The target was Armadillo repeat-containing protein 2 from Mytilus galloprovincialis.

Target sequence: MMITMLDSGNREVVYIACGVLINFMVDDENRSVLKKDGGIAKLIEVLRDFAKTDWELASMVCQILWNYSVKITSTNSCFGEQESKDLNDVLLELLDRECAFEDLDEEDEEMKHFFHDTWSEDFCPVATQLLQRMESYSSDLEPIESPSES

Starting minibinder sequence: SEQARKEAIAEQMLYFLGKARDRVEEEAKRLAKIYGLDDEEAEELREEMMDPFKDTEEEVYGYIEELLQ

This is the structural model for those sequences.
């Protein structure tokens, strides 16, 4: 049901689904279902479709993925190999201030302030934490040095 | 229980439906300020922006009904 709501063209339906999903990720079983049903790729699509016009929603997607990855041991294993690349790329793009606001055609000072504040206060902290977690677990395992194999 | 779990999910959906409604109303207030609208014009804008949200509410209520069957 939540994946169906994430596919809605209605931003507010997507917002509601994301809100519910944040709390769902506390449960191990729900995390497995999200991955099995293609939810990681869907959440990346939500970032691509909505983040630049709704930084609160973007922050919520990052919170879902943060809770989802609580037991991470490898970024590629946790998110999927292709999804790891896609998520890394989209987060880096959205964290780049010039890219984050390149499509904003707004002259009103209060509206510009609103977008900047929601980006800097809602999105950047959790997106940065998520990206840092992903980088910490992004290497393939190097050979473990065995103390006695000779 | 299974029924208690479904009711908790429905309560979460209703909570975020209310939050979504608040977001639309705050957006309307923000636009009214930007355009310098008086109270009557601001209320007309709010009503115009809230009208599509009725469809969102119906969709979400439908999901809740299906869940609680």
């Amino acid at each position: 049901m939540m994946i169906t709501m994430l596919d809605s063209g209605n931003r507010e339906v997507v917002y509601i689904a994301c809100g519910v999903l944040i709390n769902f990720m506390v449960d191990d079983e729900n995390r497995s279902v999200l991955k099995k049903d293609g939810g990681i790729a869907k959440l990346i699509e939500v970032l691509r479709d909505f983040a630049k016009t709704d930084w609160e929603l973007a922050s919520m997607v990052c919170q879902i993925l943060w809770n989802y990855s609580v037991k991470i041991t490898s970024t590629n294993s946790c998110f999927g190999e292709q999804e790891s690349k896609d998520l890394n790329d989209v987060l880096l793009e959205l964290l780049d201030r010039e890219c984050a606001f390149e499509d904003l055609d707004e002259e009103d000072e209060e509206m510009k302030h609103f977008f900047h504040d929601t980006w800097s206060e809602d999105f950047c902290p959790v997106a940065t934490q998520l990206l840092q977690r992903m980088e910490s677990y992004s290497s393939d395992l190097e050979p473990i040095e065995s103390p006695s194999e000779s | 229980s299974e029924q208690a779990r479904k009711e908790a999910i429905a309560e979460q959906m209703l909570y975020f439906l209310g939050k979504a409604r608040d977001r639309v109303e705050e957006e309307a207030k923000r636009l009214a300020k930007i355009y310098g609208l008086d109270d009557e014009e601001a209320e007309e804008l709010r009503e115009e922006m809230m009208d599509p949200f009725k469809d969102t509410e119906e969709e979400v209520y439908g999901y809740i009904e299906e869940l609680l069957q």

Every structure and binding outcome described here was computed, and none was measured.

With the swaps K19H/R23M, the predicted affinity of the binder for the target fell sharply. Both positions lay on the binder's first helix and had rested against target Y15, and R23 had also formed salt bridges with target E12, D54 and E56, despite the like charge of target R11 nearby. The variant could not be placed reliably on the target. Methionine cannot pair with carboxylates, a plausible cause, although the histidine may have contributed. The starting design remained the parent, the sequence on which further swaps were made.

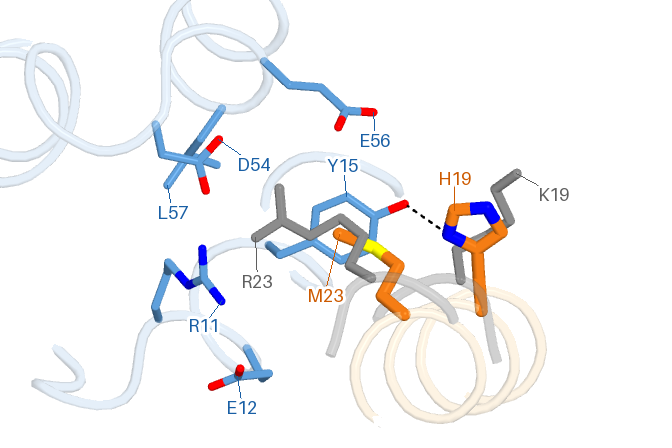
Binder swaps R23M and K19H near target E12, Y15, D54 and E56, with old side chains in gray, new ones in orange and target residues in blue. Dashes in these pictures mark polar contacts in a single prediction; a bond that most other predictions lack is treated as absent in the text.

Variant I34A/T56V gave a gain in predicted affinity and became the parent. On the first helix, A34 touched target D108 and M111 just as isoleucine had. On the second, V56 gave up threonine's hydrogen bond to target N10 and settled against target E12 and V13. Valine replaces a hydroxyl with a methyl at nearly the same size, so the site may have preferred nonpolar contact, but neither swap was tested alone.

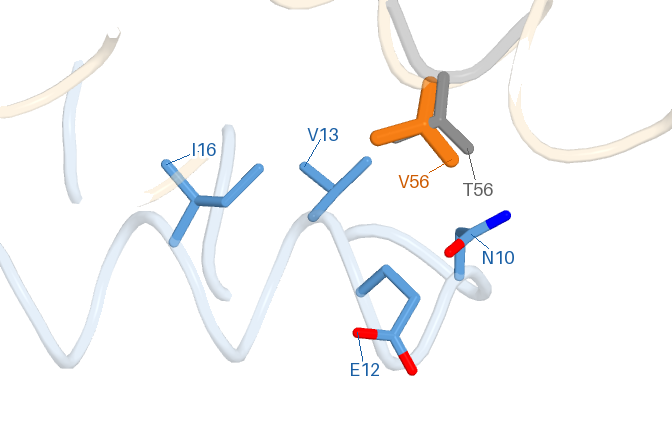
Binder T56V beside target N10, E12 and V13.

The effect of R5Y/M49R on predicted binding was detrimental, and the parent was kept. Y5, early in the first helix, preserved arginine's hydrogen bond to target N30, while position 49 on the second helix had no lasting contact in either form. Elsewhere, binder K19 left target Y15, and binder K33 lost its salt bridge to target E110 as binder Y35 engaged target D108 and E110. Contacts at the swapped positions did not explain the decline.

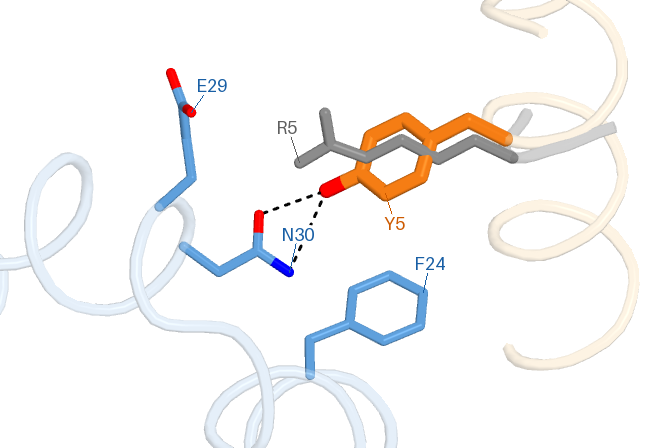
Binder R5Y near target F24, E29 and N30.

Carrying K19R/L31N, the binder was predicted to hold the target about as well as the parent, which stayed in place. R19 still lay against target Y15 and added a salt bridge to target E56, whereas N31, farther along the first helix, only grazed target M111, on which leucine had rested. Either the changes offset one another or neither mattered much.

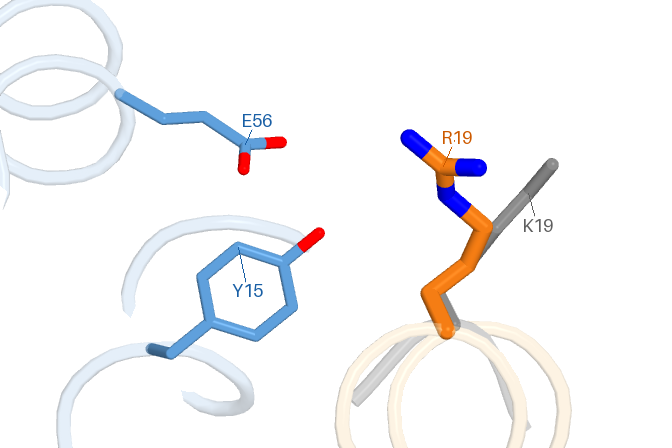
Binder K19R beside target Y15 and E56.

With I9L/F16M, the modelled affinity stayed about where it was, and the parent was retained. L9 met target F24 as isoleucine had. F16, in the middle of the first helix, had covered target I16, G19 and V20; methionine kept I16 and G19 but traded V20 for Y15. Glycine leaves room on a helix surface, and a large, flexible nonpolar side chain apparently filled it about as well as a ring.

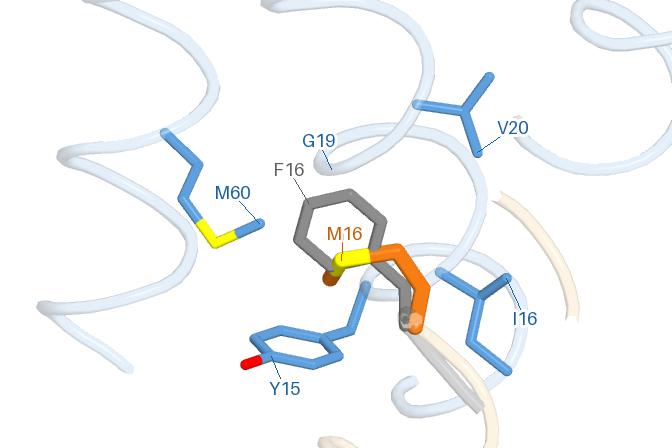
Binder F16M against target Y15, I16, G19 and V20.

Variant I9L/K33R came out roughly level with the parent in predicted affinity and was not adopted. Leucine again lay against target F24. Toward the end of the first helix, R33 kept the salt bridge to target E110, though without lysine's additional packing. Both swaps conserved the character of the side chain, which seemed to suffice.

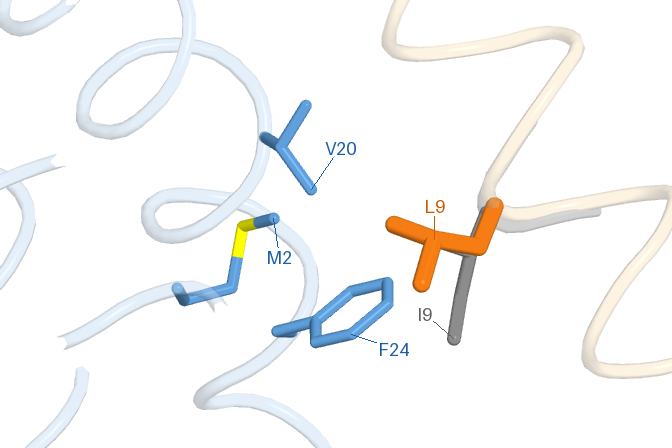
Binder I9L near target M2, V20 and F24.

The computed effect of R23V/V56T on binding was strongly detrimental, so the parent stood. No reliable bound arrangement emerged. Valine at binder position 23 had neither the length nor the charge to engage target E12, D54 and E56, and T56 returned a hydroxyl to the site beside target E12 and V13. Because the starting design had docked with T56, losing the arginine was the likelier cause.

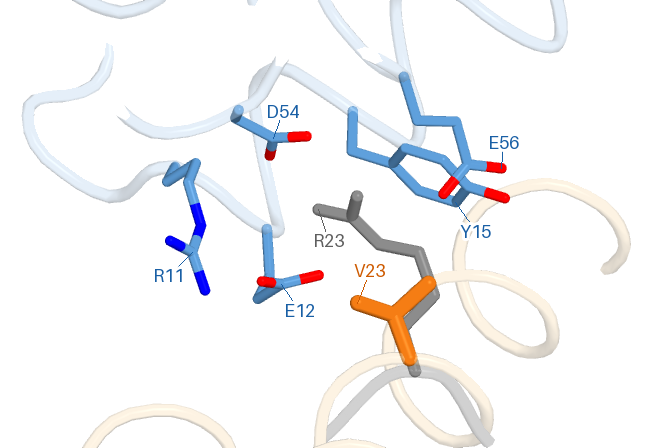
Binder R23V, laid onto the parent's pose, near target E12, Y15, D54 and E56.

Carrying F16Y/L31A, the binder formed a predicted interaction that roughly matched that of the parent, which was kept. Y16 covered target I16, G19 and V20 as phenylalanine had, with the added hydroxyl apparently accommodated. A31 no longer reached target M111. Together with L31N, this suggested that the leucine contributed little.

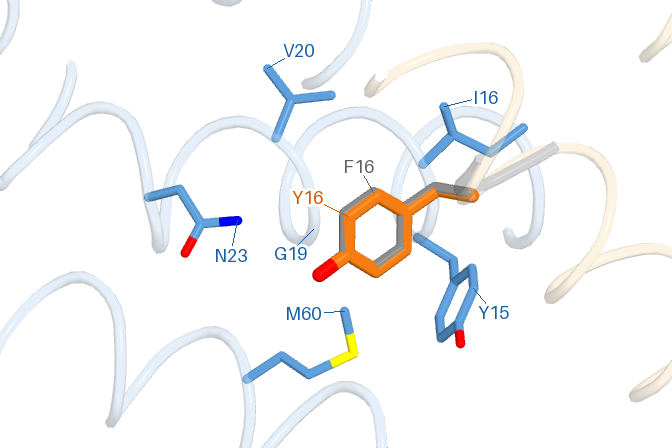
Binder F16Y over target I16, G19 and V20.

With R23Q/V24A, the predicted affinity dropped steeply, and the variant was set aside. Q23 hydrogen-bonded to target Y15 and E56, but being neutral it could not replace arginine's salt bridges. Its neighbor A24 lost valine's contact with target E12, and binder E27 parted from target R11. Hydrogen bonding seemed a poor substitute for charge here, though the smaller residue at 24 may have shared in the loss.

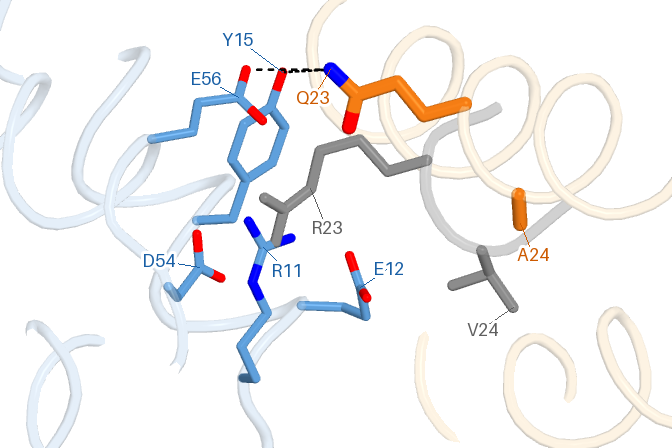
Binder R23Q and V24A near target R11, E12, Y15, D54 and E56.

Variant F16N/E27D suffered a large loss of predicted affinity and was not carried forward. N16 still touched target I16 and G19 but not V20, placing a small polar amide on a nonpolar patch. D27, on the same helix and one methylene shorter than glutamate, lost the salt bridge to target R11 and lay against target F114 instead. Either change could have been responsible.

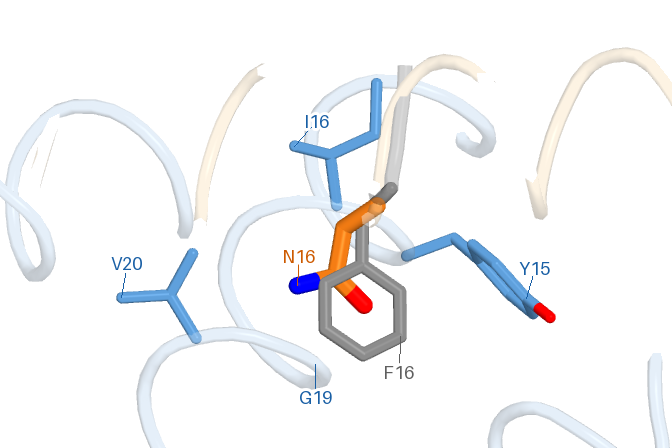
Binder F16N beside target Y15, I16, G19 and V20.

The effect of Q12Y/R23E on modelled binding was severely unfavorable, leaving the parent in place. Binder Q12, on the first helix, had rested on target V20, but the variant yielded no dependable pose in which to judge the tyrosine. E23 brought a negative charge to a site facing target E12, D54 and E56, so repulsion was a reasonable explanation.

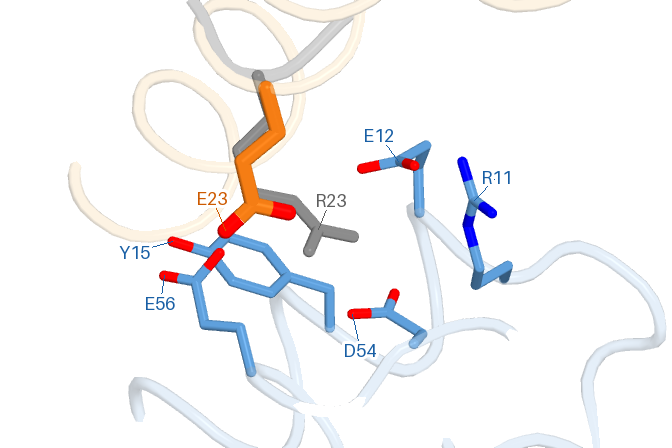
Binder R23E, laid onto the parent's pose, near target R11, E12, D54 and E56.

Carrying E27D/L67F, the binder was predicted to interact far more weakly than the parent, which was retained. F67, near the end of the second helix, met target M1 as leucine had. D27 again exchanged target R11 for F114, while binder K19 and K33 lost hold of target Y15 and E110, respectively. A second steep decline with aspartate suggested that the salt bridge depended on glutamate's reach.

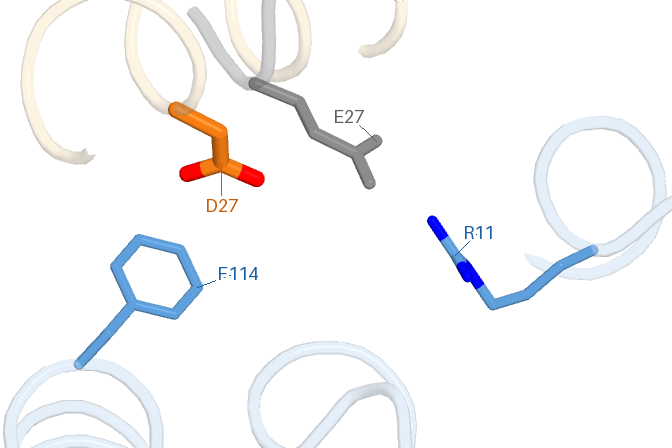
Binder E27D near target R11 and F114.

With F16Y/E66R, the computed affinity was essentially unchanged, and so was the parent. Tyrosine once more covered target I16, G19 and V20. Binder E66, on the second helix, had only brushed target M1, and R66 made no persistent contact. The charge reversal was probably tolerated because it lay at the margin of the interface.

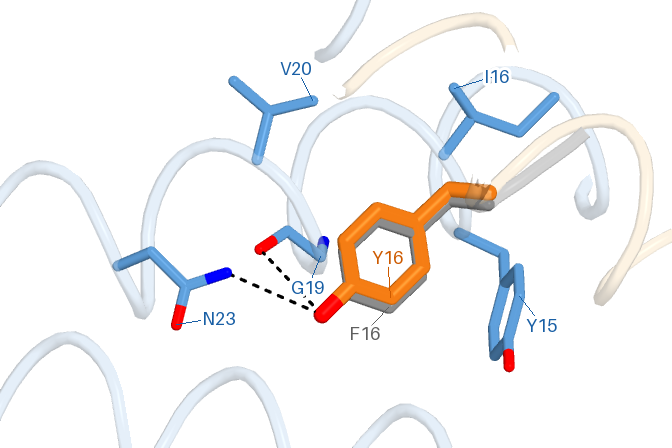
Binder F16Y against target I16, G19 and V20.

Variant F53P/V60I showed a large predicted loss of affinity and was discarded. Both swaps lay in the second helix. I60 made fuller contact with target I16 than valine had, but P53 lost phenylalanine's contact with target E12. Proline lacks the backbone NH needed for helical hydrogen bonding and may have distorted the helix. More distant contacts also shifted, including loss of the salt bridge from binder K33 to target E110.

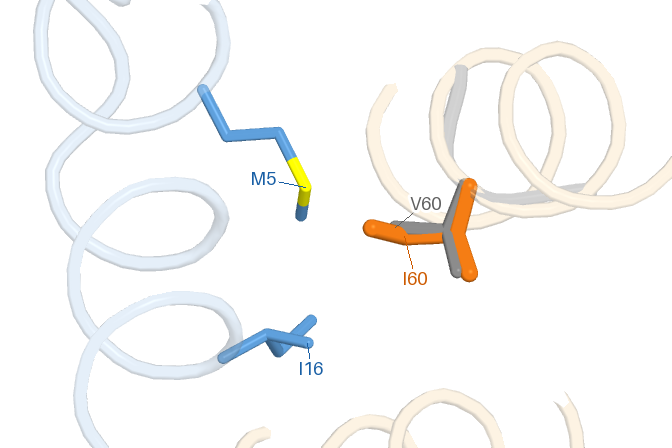
Binder V60I near target M5 and I16.

The effect of A20S/L67H on predicted binding was favorable, and this variant became the parent. S20, on the first helix, kept alanine's packing against target Y15 and I16 and added a hydrogen bond to target E12. H67 only skimmed target M1, where leucine had sat more firmly. Binder M13, V60 and Y63 gained contact with target V20, I16 and M2, respectively. A hydroxyl small enough to fit the tight site offered a plausible explanation, although the serine was not tested alone.

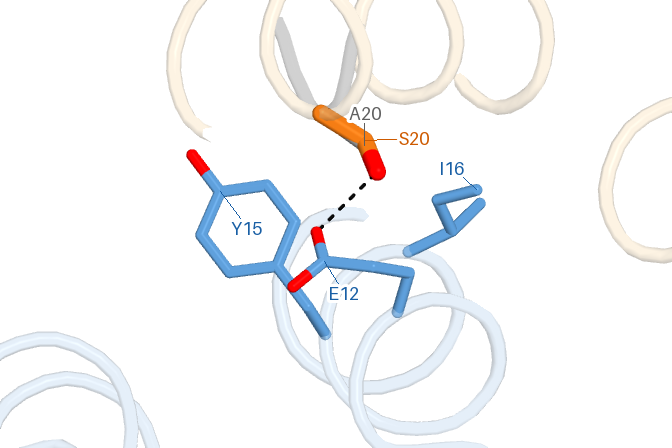
Binder A20S beside target E12, Y15 and I16.

Carrying Q12S/H67L, the binder formed a weaker predicted interaction than the new parent, which was kept. Q12 had hydrogen-bonded to target N23, whereas the shorter serine merely grazed target V20. The restored L67 touched target M1 as lightly as histidine had, and binder M13 and Y63 lost contact with target M5 and M2, respectively. The missing hydrogen bond may have mattered, but an effect of the reversion could not be excluded.

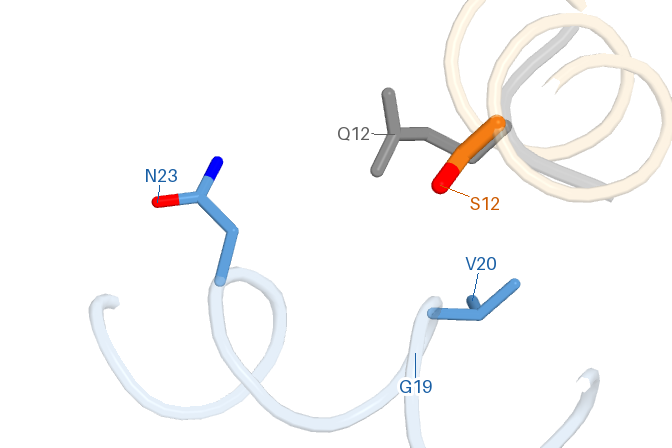
Binder Q12S near target G19, V20 and N23.

With F16N/H67Y, the predicted affinity fell a long way, and the parent stood. Y67 made closer contact with target M1, but N16 again failed to reach target V20. Binder K19, V60 and Y63 also lost packing on target Y15, I16 and M2, respectively. Since methionine had been tolerated at position 16 without touching V20, asparagine's polarity and small size were likelier liabilities than that contact alone.

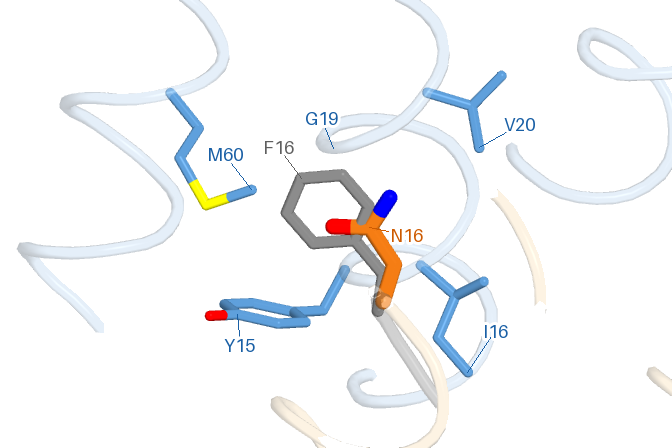
Binder F16N near target Y15, I16, G19 and V20.

Variant L17V/R23Y brought a steep loss of predicted affinity and was not adopted. Binder L17, on the first helix, had lain against target I16, and the variant had no trustworthy pose. Valine is shorter and less suited to helices, while tyrosine offered bulk but no positive charge for target E12, D54 and E56. Every replacement of R23 had accompanied a large decline, which implicated the arginine even though each came with a second swap.

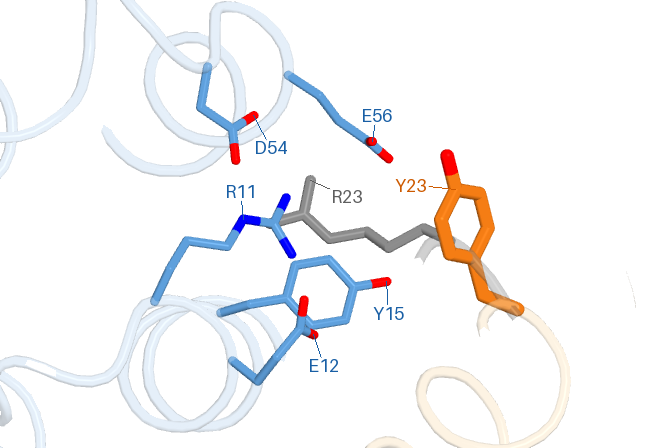
Binder R23Y near target E12, Y15, D54 and E56.

The best design overall carried A20S/I34A/T56V/L67H. It had a confidently modelled interface and was predicted to bind far better than the starting design.

Final sequence: SEQARKEAIAEQMLYFLGKSRDRVEEEAKRLAKAYGLDDEEAEELREEMMDPFKDVEEEVYGYIEEHLQ

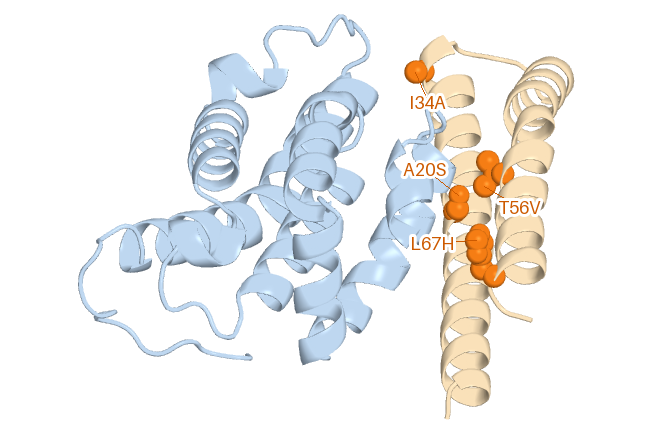
The final complex, with the target in pale blue, the binder in pale orange and side chains that differ from the start as orange spheres.

The predictions favored a binder whose first helix combined well-placed charges with nonpolar coverage. They supported most consistently an arginine at position 23, facing target E12, D54 and E56, along with glutamate at 27 to reach target R11 and a large, mostly nonpolar residue at 16 (phenylalanine, tyrosine or methionine) over target I16 and G19. Around these, the favored design had serine at 20 and glutamine at 12, hydrogen-bonding to target E12 and N23, and valine at 56 against target E12 and V13. Binder M13 and Y63 covered target M2 and M5 but were never varied.

Isoleucine or leucine served at binder position 9, lysine or arginine at 19 and 33, and alanine sufficed at 34, while positions 31 and 66 appeared permissive. Although all the evidence came from paired swaps, the predictions argued against neutral or acidic residues at 23, aspartate at 27, asparagine at 16 and proline at 53, and more tentatively against shortening Q12.